Target, a bacterial nucleotidyltransferase domain-containing protein: MARDQVPKSVKREVRKLIKALESEKIRVERVILFGSYAKGEQRRYSDIDVAIVSPDFTGIRFEDNRRLLKVKLLLNSRIETHPYTPEDFADSPFVRDEILEYGIEIV

Starting binder, a nanobody: QVQLQESGGGLVQPGGSLRLSCAASGRTFSNSYMSWFRQAPGKEREFVATAGSGGGGPFYADSVQGRFTVSRDNAKNTVYLQMNSLKPEDTAVYYCAIVEERGGHLSRPYWGQGTQVTVSS

The predicted pose of the binder on its target:
Amino acid sequence: MARDQVPKSVKREVRKLIKALESEKIRVERVILFGSYAKGEQRRYSDIDVAIVSPDFTGIRFEDNRRLLKVKLLLNSRIETHPYTPEDFADSPFVRDEILEYGIEIV
Amino acid sequence: QVQLQESGGGLVQPGGSLRLSCAASGRTFSNSYMSWFRQAPGKEREFVATAGSGGGGPFYADSVQGRFTVSRDNAKNTVYLQMNSLKPEDTAVYYCAIVEERGGHLSRPYWGQGTQVTVSS
């Protein structure tokens, strides 16, 4: 369930991230905000945790993070990005117990 | 508190060389990427090169491939950019950045203040 309590600044940062990923030929299937921002427990300097699901990720962490690194640095993004293939997303206990349990789907 | 200190910028003639350094302090980064970006007046910030701590990379922008070499000294927490065959279009402020990888995700970036490189006759 998406909540309208997600700050506008966070939504703006996520939209910039999605646009940059797609310009790098990474199709964004799902984006889920999780962690303190999703639970409404954020503090002024809390991390903004975002899961990104794309069929264009390889599932090889180094390769997927290398592509994300460029985007994060070009945008100077404060979002902490967690890449998933659709298959890894479906099969992860962390996804089930944290991201899907408490997360807010943005896309 | 993480701090990044760039050095080695300056004025150089076309065809010349410079070596940039960027030292990170404040804590040790066991899994990290150290990168160089640049921004010319009136242009967007542009990726130059990246070195990873675990043997990933190096990776270069097409515009500098074959002319620039990124390297890293993990013991000194320092990244270097050797710039050869410099061209006027390489003129920019060069920034270093570090991003940690923690538990499979990337942290927010930490940026240096930048160092000016000017390539002109």
């Amino acid at each position: 369930m998406a909540r309208d309590q997600v700050p506008k600044s966070v939504k703006r940062e996520v939209r910039k991230l999605i646009k940059a990923l797609e310009s790098e030929k990474i199709r964004v299937e799902r984006v889920i905000l999780f962690g303190s921002y999703a639970k409404g427990e954020q503090r002024r300097y809390s991390d903004i945790d975002v899961a990104i699901v794309s069929p264009d990720f390889t599932g090889i962490r180094f390769e997927d993070n290398r592509r994300l690194l460029k985007v994060k640095l070009l945008l100077n993004s404060r979002i902490e990005t967690h890449p998933y293939t659709p298959e890894d997303f479906a099969d992860s206990p962390f996804v089930r117990d944290e991201i899907l349990e408490y997360g807010i789907e943005i896309v | 508190q993480v701090q990044l200190q760039e050095s080695g910028g300056g004025l150089v003639q076309p065809g010349g060389s410079l070596r940039l350094s960027c030292a990170a302090s404040g804590r040790t980064f066991s899994n990290s990427y150290m990168s160089w970006f640049r921004q010319a007046p009136g242009k967007e910030r542009e990726f130059v090169a990246t070195a990873g701590s675990g043997g990933g990379g190096p990776f270069y922008a097409d515009s500098v491939q074959g002319r620039f070499t990124v390297s890293r000294d993990n013991a000194k927490n320092t990244v270097y950019l050797q710039m050869n065959s410099l061209k006027p279009e390489d003129t920019a402020v060069y920034y270093c950045a570090i991003v940690e990888e923690r538990g499979g995700h990337l942290s927010r970036p930490y940026w240096g203040q930048g160092t000016q490189v000017t390539v002109s006759s």

The site had two parts. The target's Phe62, Leu68, Leu69 and Leu73 formed a hydrophobic helical surface among the polar Arg61, Asn65, Arg66 and Lys72, and beside it ran a strand carrying Glu80, Thr81 and His82. The nanobody's CDR3 loop spanned both, while CDR1, CDR2 and the framework met the helical surface. Numbering is sequential along each chain and follows no antibody scheme.

All structures and outcomes here were computed, and none was measured in the laboratory. Each round mutated the template, the best design up to that point.

## Round 1: Leu106 and Pro109

The binder's Leu106 and Pro109 were both changed to Asp. Leu106 had nestled among the target's Asn65, Leu68, Leu69 and Lys72, its backbone hydrogen-bonded to that of Thr81, while Pro109 had rested on Leu73 and Asn76. The variant ranked lower and could not be placed reliably. Carboxylates are costly to bury against leucines, a plausible cause, though neither mutation could be blamed individually.

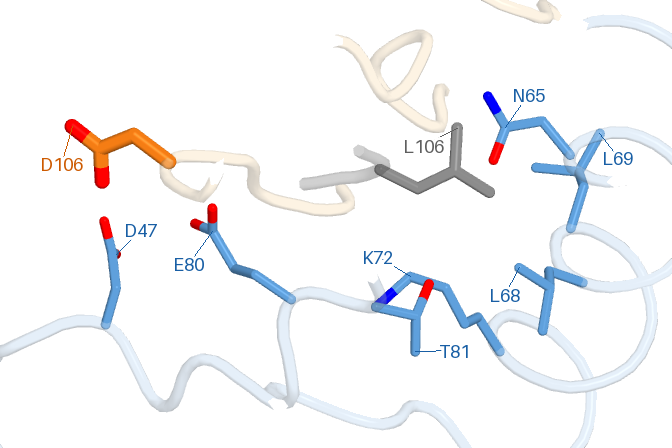
Leu106 to Asp, laid onto the template's pose, with the old side chain gray, the new one orange and target residues, including Leu68, Leu69 and Lys72, blue. Throughout, dashed lines are the polar contacts of just the one model drawn; some don't hold up in repeat predictions, and the text doesn't count them.

## Round 2: Gly104 and Leu106

Gly104 to Glu was paired with Leu106 to Gln. The glycine had only grazed the target's Arg61, Asn65, Thr81 and Pro83, next to the pocket holding Leu106. The pair was predicted to destabilize the complex. Its geometry was uncertain, but a polar amide may have replaced leucine poorly, or glutamate may have lacked room.

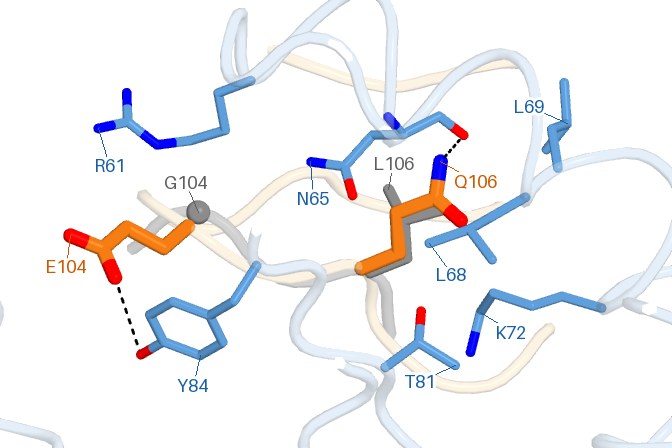
Gly104 to Glu and Leu106 to Gln, with the target's Arg61, Asn65, Leu68 and Leu69.

## Round 3: Leu106

Leu106 to Ile altered the shape of the side chain lying against the target's Leu68 and Leu69. This isomer ranked lower, with no dependable binding mode. Since hydrophobicity was conserved, branching closer to the backbone probably spoiled the fit.

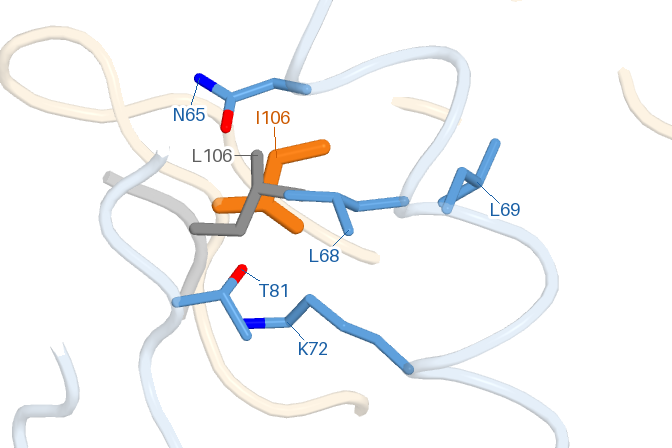
Leu106 to Ile, with the target's Leu68, Leu69 and Thr81.

## Round 4: Tyr33 and Gly104

Tyr33 to Met removed a CDR1 ring that had leaned on the target's Phe62 and Leu69, and Gly104 to Ala added a methyl group near its Asn65. The design ranked below the template, and its contacts were unresolved. Lost aromatic packing or a crowded loop could each have been responsible.

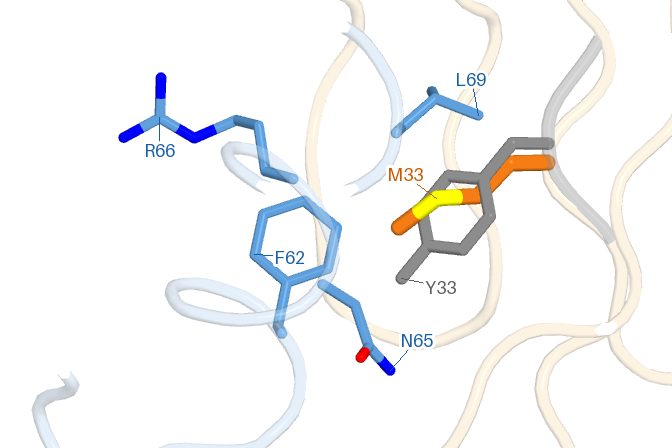
Tyr33 to Met, with the target's Phe62, Asn65, Arg66 and Leu69.

## Round 5: His105

His105 to Thr replaced a ring that had touched the target's Glu80 and His82 and hydrogen-bonded to the former. The ranking was essentially unchanged, and the template was kept. Although threonine's contacts could not be established, the tie suggested that histidine was not essential.

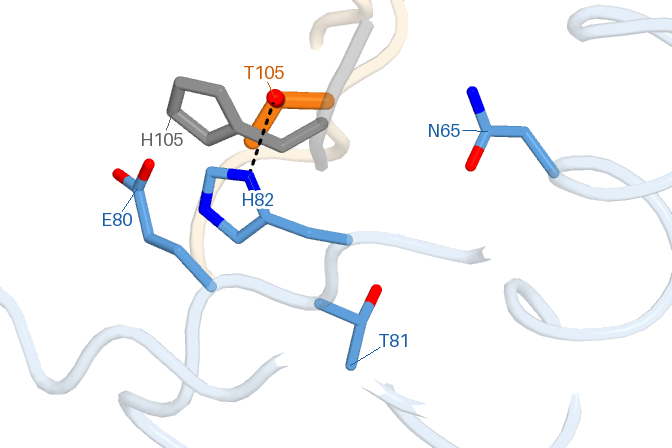
His105 to Thr, with the target's Glu80, Thr81 and His82.

## Round 6: Leu106

Leu106 to Asp, now alone, put a charge where leucine had met the target's Leu68 and Leu69. It was predicted to destabilize the complex. No trustworthy arrangement emerged, but a short, strongly hydrated carboxylate would presumably sacrifice nonpolar contact and resist burial.

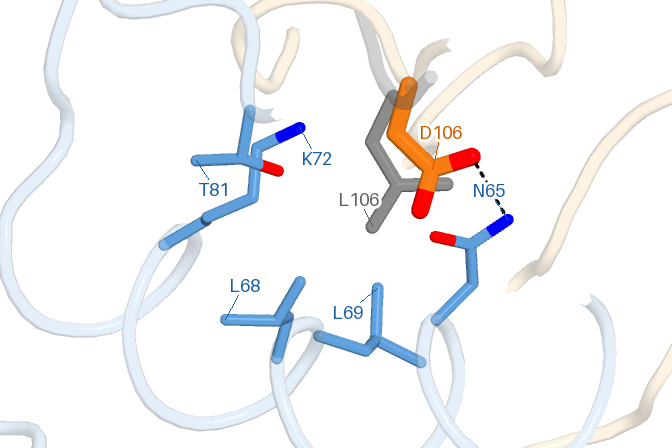
Leu106 to Asp, with the target's Asn65, Leu68, Leu69 and Lys72.

## Round 7: Gly103

Gly103 to Ile enlarged a CDR3 residue that had no persistent contact with the target. The variant ranked lower. Its placement was unclear, so contacts offered no explanation; a β-branched residue may have restricted the loop.

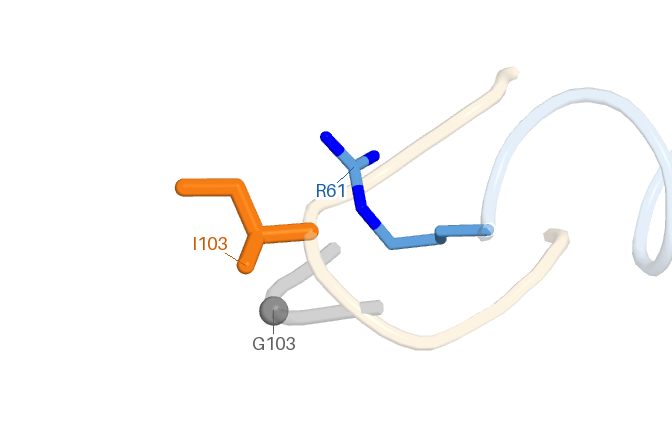
Gly103 to Ile, with the target's Arg61.

## Round 8: Gly103

Gly103 to Arg gave the same unengaged position a long, charged side chain. This design ranked about level with the template and was not carried forward. The arginine just brushed the target's Arg61, and the binder's His105 switched its hydrogen bond from Glu80 to His82. Flexible and unbranched near the backbone, arginine was perhaps easier to accommodate than isoleucine.

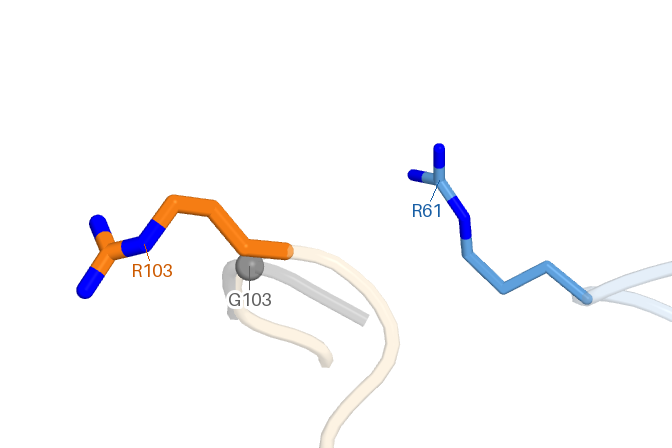
Gly103 to Arg, with the target's Arg61.

## Round 9: Ser35 and Ser107

Ser35 to Tyr accompanied Ser107 to Thr. Ser35 had skimmed the target's Leu69 and Leu73, and Ser107 had made a backbone hydrogen bond to its Lys72. Together the mutations were predicted to destabilize the complex. Both added bulk, so crowding was possible, but there was no reliable structure to confirm it.

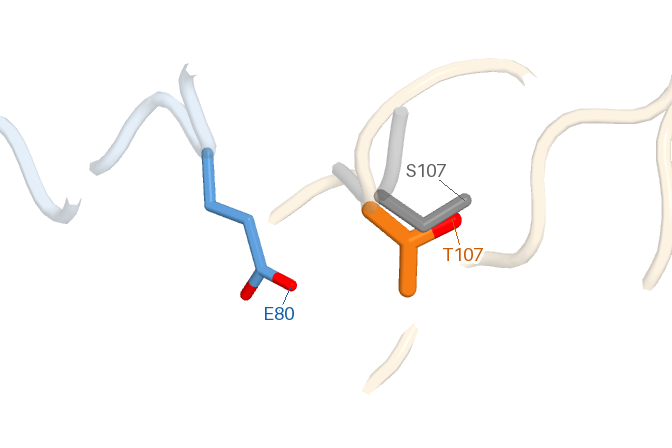
Ser107 to Thr, with the target's Glu80.

## Round 10: Ser35 and Gly104

Ser35 to Asp and Gly104 to Gln replaced two small residues in light contact with the target, around Leu73 and Asn65 respectively. The result ranked lower, and its orientation was uncertain. Either a charge beside the target's leucines or a side chain at position 104 might have been unfavorable.

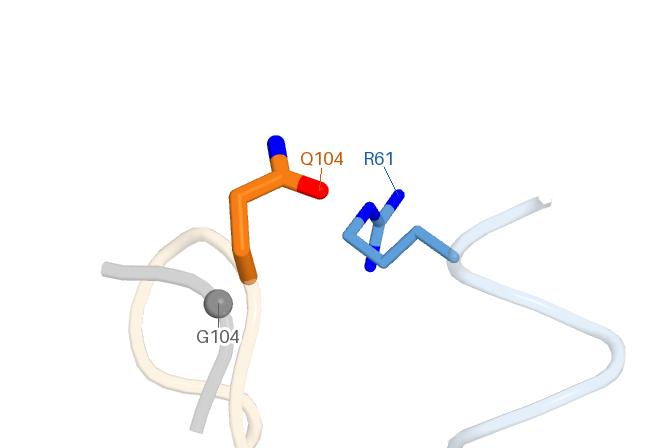
Gly104 to Gln, with the target's Arg61.

## Round 11: Leu106

Leu106 to Phe brought a ring to the pocket lined by the target's Asn65, Leu68, Leu69 and Lys72. Destabilization was predicted, without a clear picture of the complex. Taken with the isoleucine result, this implied that the pocket selected for size and shape as well as hydrophobicity.

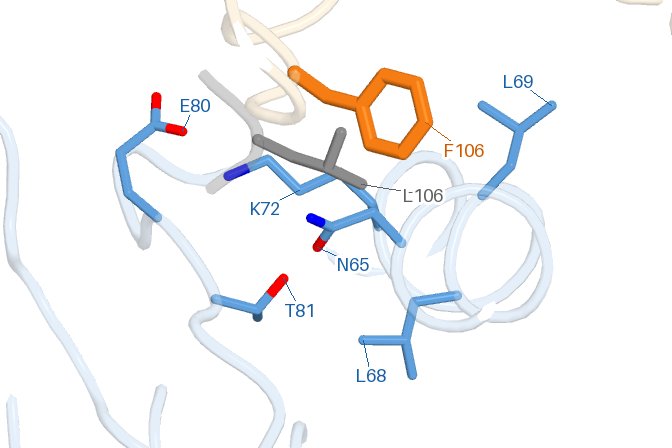
Leu106 to Phe, with the target's Asn65, Leu68, Leu69 and Lys72.

## Round 12: Gly104

Gly104 to Thr changed only the glycine that had passed close to the target's Arg61, Asn65, Thr81 and Pro83. The mutant ranked lower, and its contacts could not be assigned. The loop may have needed glycine's small size or backbone freedom between helix and strand.

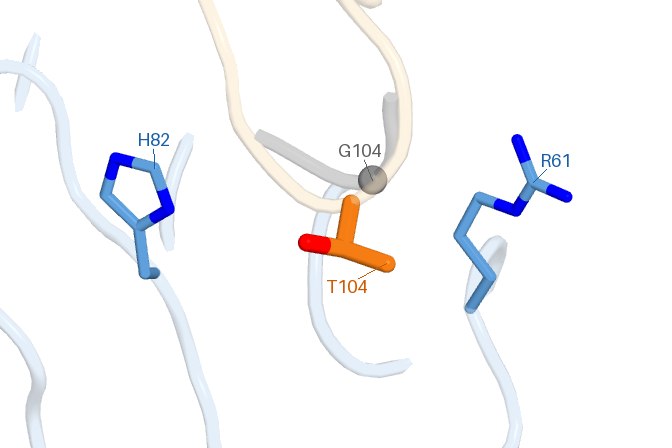
Gly104 to Thr, with the target's Arg61 and His82.

## Round 13: Phe29 and Pro109

Phe29 to Leu was combined with Pro109 to Ala. Phe29, in CDR1, had made no lasting target contact, whereas Pro109 had lain against Leu73 and Asn76. The pair was predicted to stabilize the complex greatly, and this design became the template.

Leu29 remained unengaged, and Ala109 still touched the target's Leu73. The binder's Ala97 now reached Leu73 too, its Tyr33 met Asn65, and its Phe37 exchanged Leu74 for Lys70, although its Trp111 lost a hydrogen bond to Asn76. Removing proline's constraint may have let CDR3 settle onto the helix, but an indirect effect of Leu29 could not be excluded.

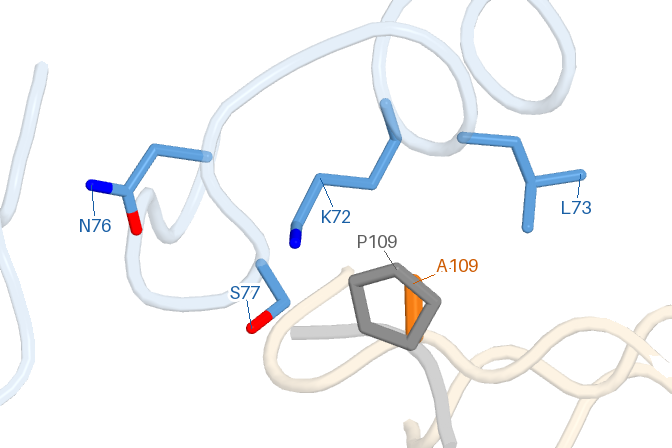
Pro109 to Ala, with the target's Lys72, Leu73, Asn76 and Ser77.

## Round 14: Glu101

Glu101 to Thr shortened a CDR3 residue that, in the new template, had only glancing contact with the target's Arg61 and Asn65. The variant ranked higher and became the template in turn. Thr101 had no consistent target partner, but the binder's Tyr33 gained a hydrogen bond to Asn65, while its Arg108 drew near the like-charged Arg78. The benefit was probably indirect, perhaps from leaving Asn65 free to pair with the tyrosine.

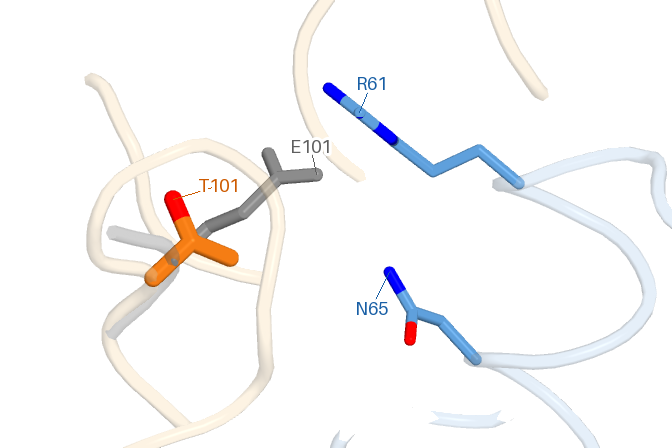
Glu101 to Thr, with the target's Arg61 and Asn65.

## Round 15: Phe59 and Val99

Phe59 to Val and Val99 to Phe swapped two hydrophobic side chains. Phe59 had covered the target's Phe62 and Arg66, and Val99 its Leu69, Lys72 and Leu73. The swap ranked far lower. Val59 kept both partners, but Phe99 no longer reached Leu73, nor did the binder's Ala97. Valine may have covered too little at one position, or the ring may have propped the surfaces apart at the other.

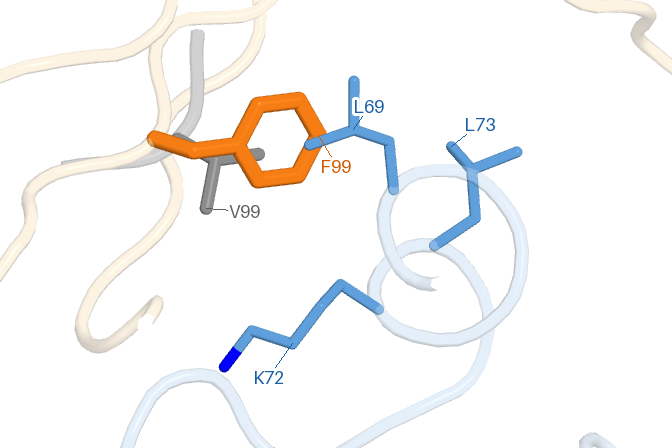
Val99 to Phe, with the target's Leu69, Lys72 and Leu73.

## Round 16: Leu106 and Ala109

Leu106 to Arg and Ala109 to Ser replaced the pocket leucine and the alanine touching the target's Leu73. They were predicted to destabilize the complex severely, and no well-defined arrangement was found. Arginine likely suited a leucine-lined pocket beside the target's Lys72 poorly, though serine's share was unknown.

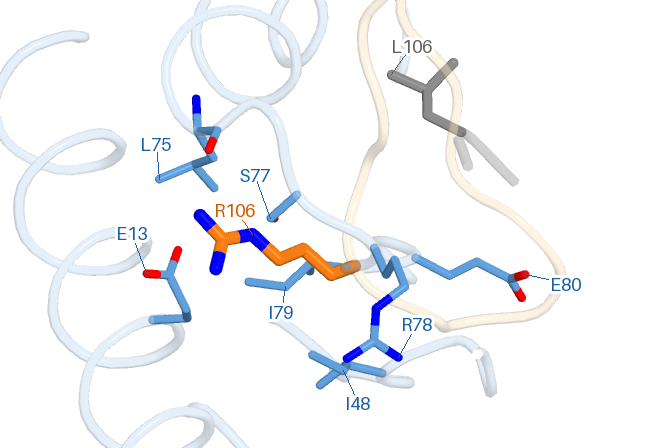
Leu106 to Arg, laid onto the template's pose, with the target's Ser77, Arg78, Ile79 and Glu80.

## Round 17: Gly52

Gly52 to Trp placed the largest side chain at a CDR2 position just within reach of the target's Phe62. The design ranked lower. Tryptophan formed no sustained target contact, so its bulk may have disturbed the loop with nothing gained in return.

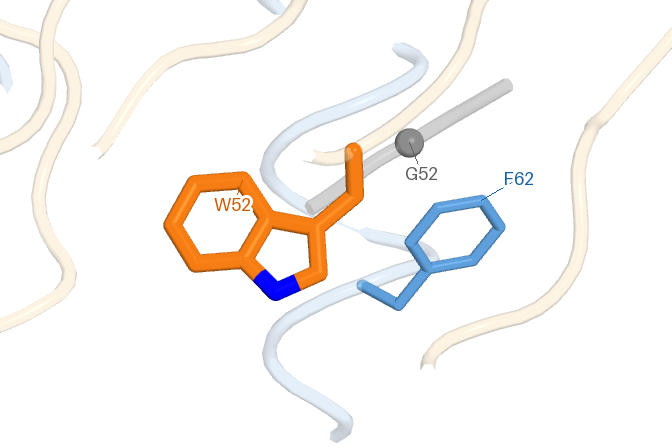
Gly52 to Trp, with the target's Phe62.

## Round 18: Gly52 and Gly104

Gly52 to His came with Gly104 to Tyr. Gly52 had bordered the target's Phe62, and in this template Gly104 made a backbone hydrogen bond to its Asn65. The variant ranked far below the template.

His52 contacted Phe62, Tyr104 kept the backbone bond and reached Arg61, and the binder's His105 gained a hydrogen bond to Glu80. However, its Phe59 left Phe62, its Tyr33 lost the bond to Asn65, and its Leu106 lost the backbone pairing with Thr81. The new contacts apparently displaced more valuable ones, though the two mutations' effects could not be separated.

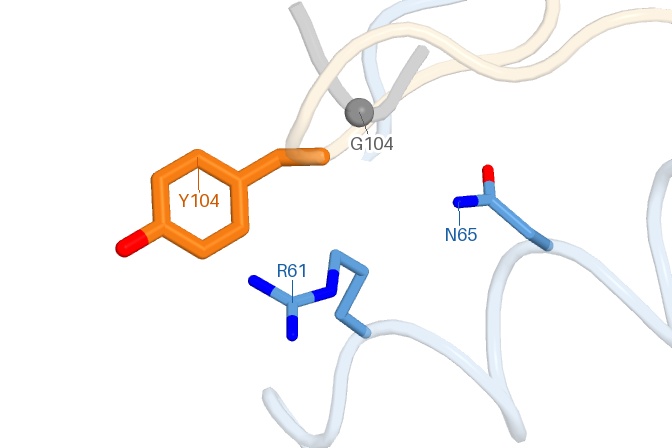
Gly104 to Tyr, with the target's Arg61 and Asn65.

## The design and its site

The best design came from round 14. It carried Phe29 to Leu, Glu101 to Thr and Pro109 to Ala, ranked far higher than the start, and had a confidently predicted interface.

Its sequence: QVQLQESGGGLVQPGGSLRLSCAASGRTLSNSYMSWFRQAPGKEREFVATAGSGGGGPFYADSVQGRFTVSRDNAKNTVYLQMNSLKPEDTAVYYCAIVETRGGHLSRAYWGQGTQVTVSS

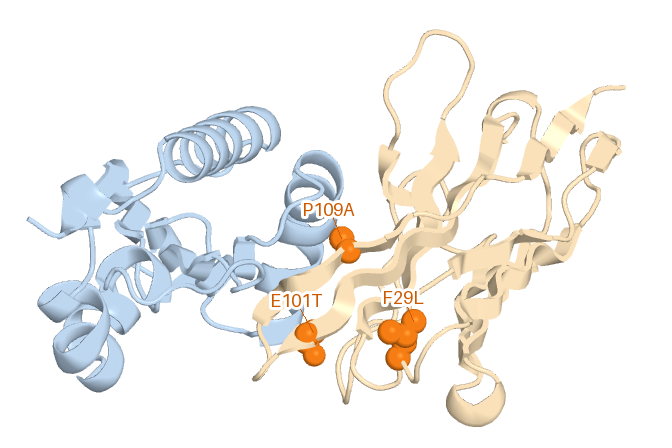
The whole final complex, with the target pale blue, the binder pale orange and the side chains that differ from the start as orange spheres.

The predictions favored a binder that covered the target's helical surface with closely fitted side chains. Aromatic Tyr33 and Phe59 met the target's Phe62, with the tyrosine also hydrogen-bonding to Asn65. Compact Ala97, Val99 and Ala109 surrounded the target's Leu73, together with the framework's Phe37 and Trp111. On the polar flank, the binder's Arg102 formed salt bridges with Asp47 and Glu80, and its Arg108 with Asp47. None of these positions was varied alone, so their preferences remained inferences.

The clearest preference was for leucine at binder position 106, filling the pocket while its backbone paired with the target's Thr81; every replacement ranked lower. The predictions also favored glycine at 52 and 104 and threonine over glutamate at 101, and they tolerated arginine at 103 and threonine at 105. They argued against charge or altered shape in the pocket, isoleucine at 103, and added bulk that won new contacts at the expense of existing packing and hydrogen bonds.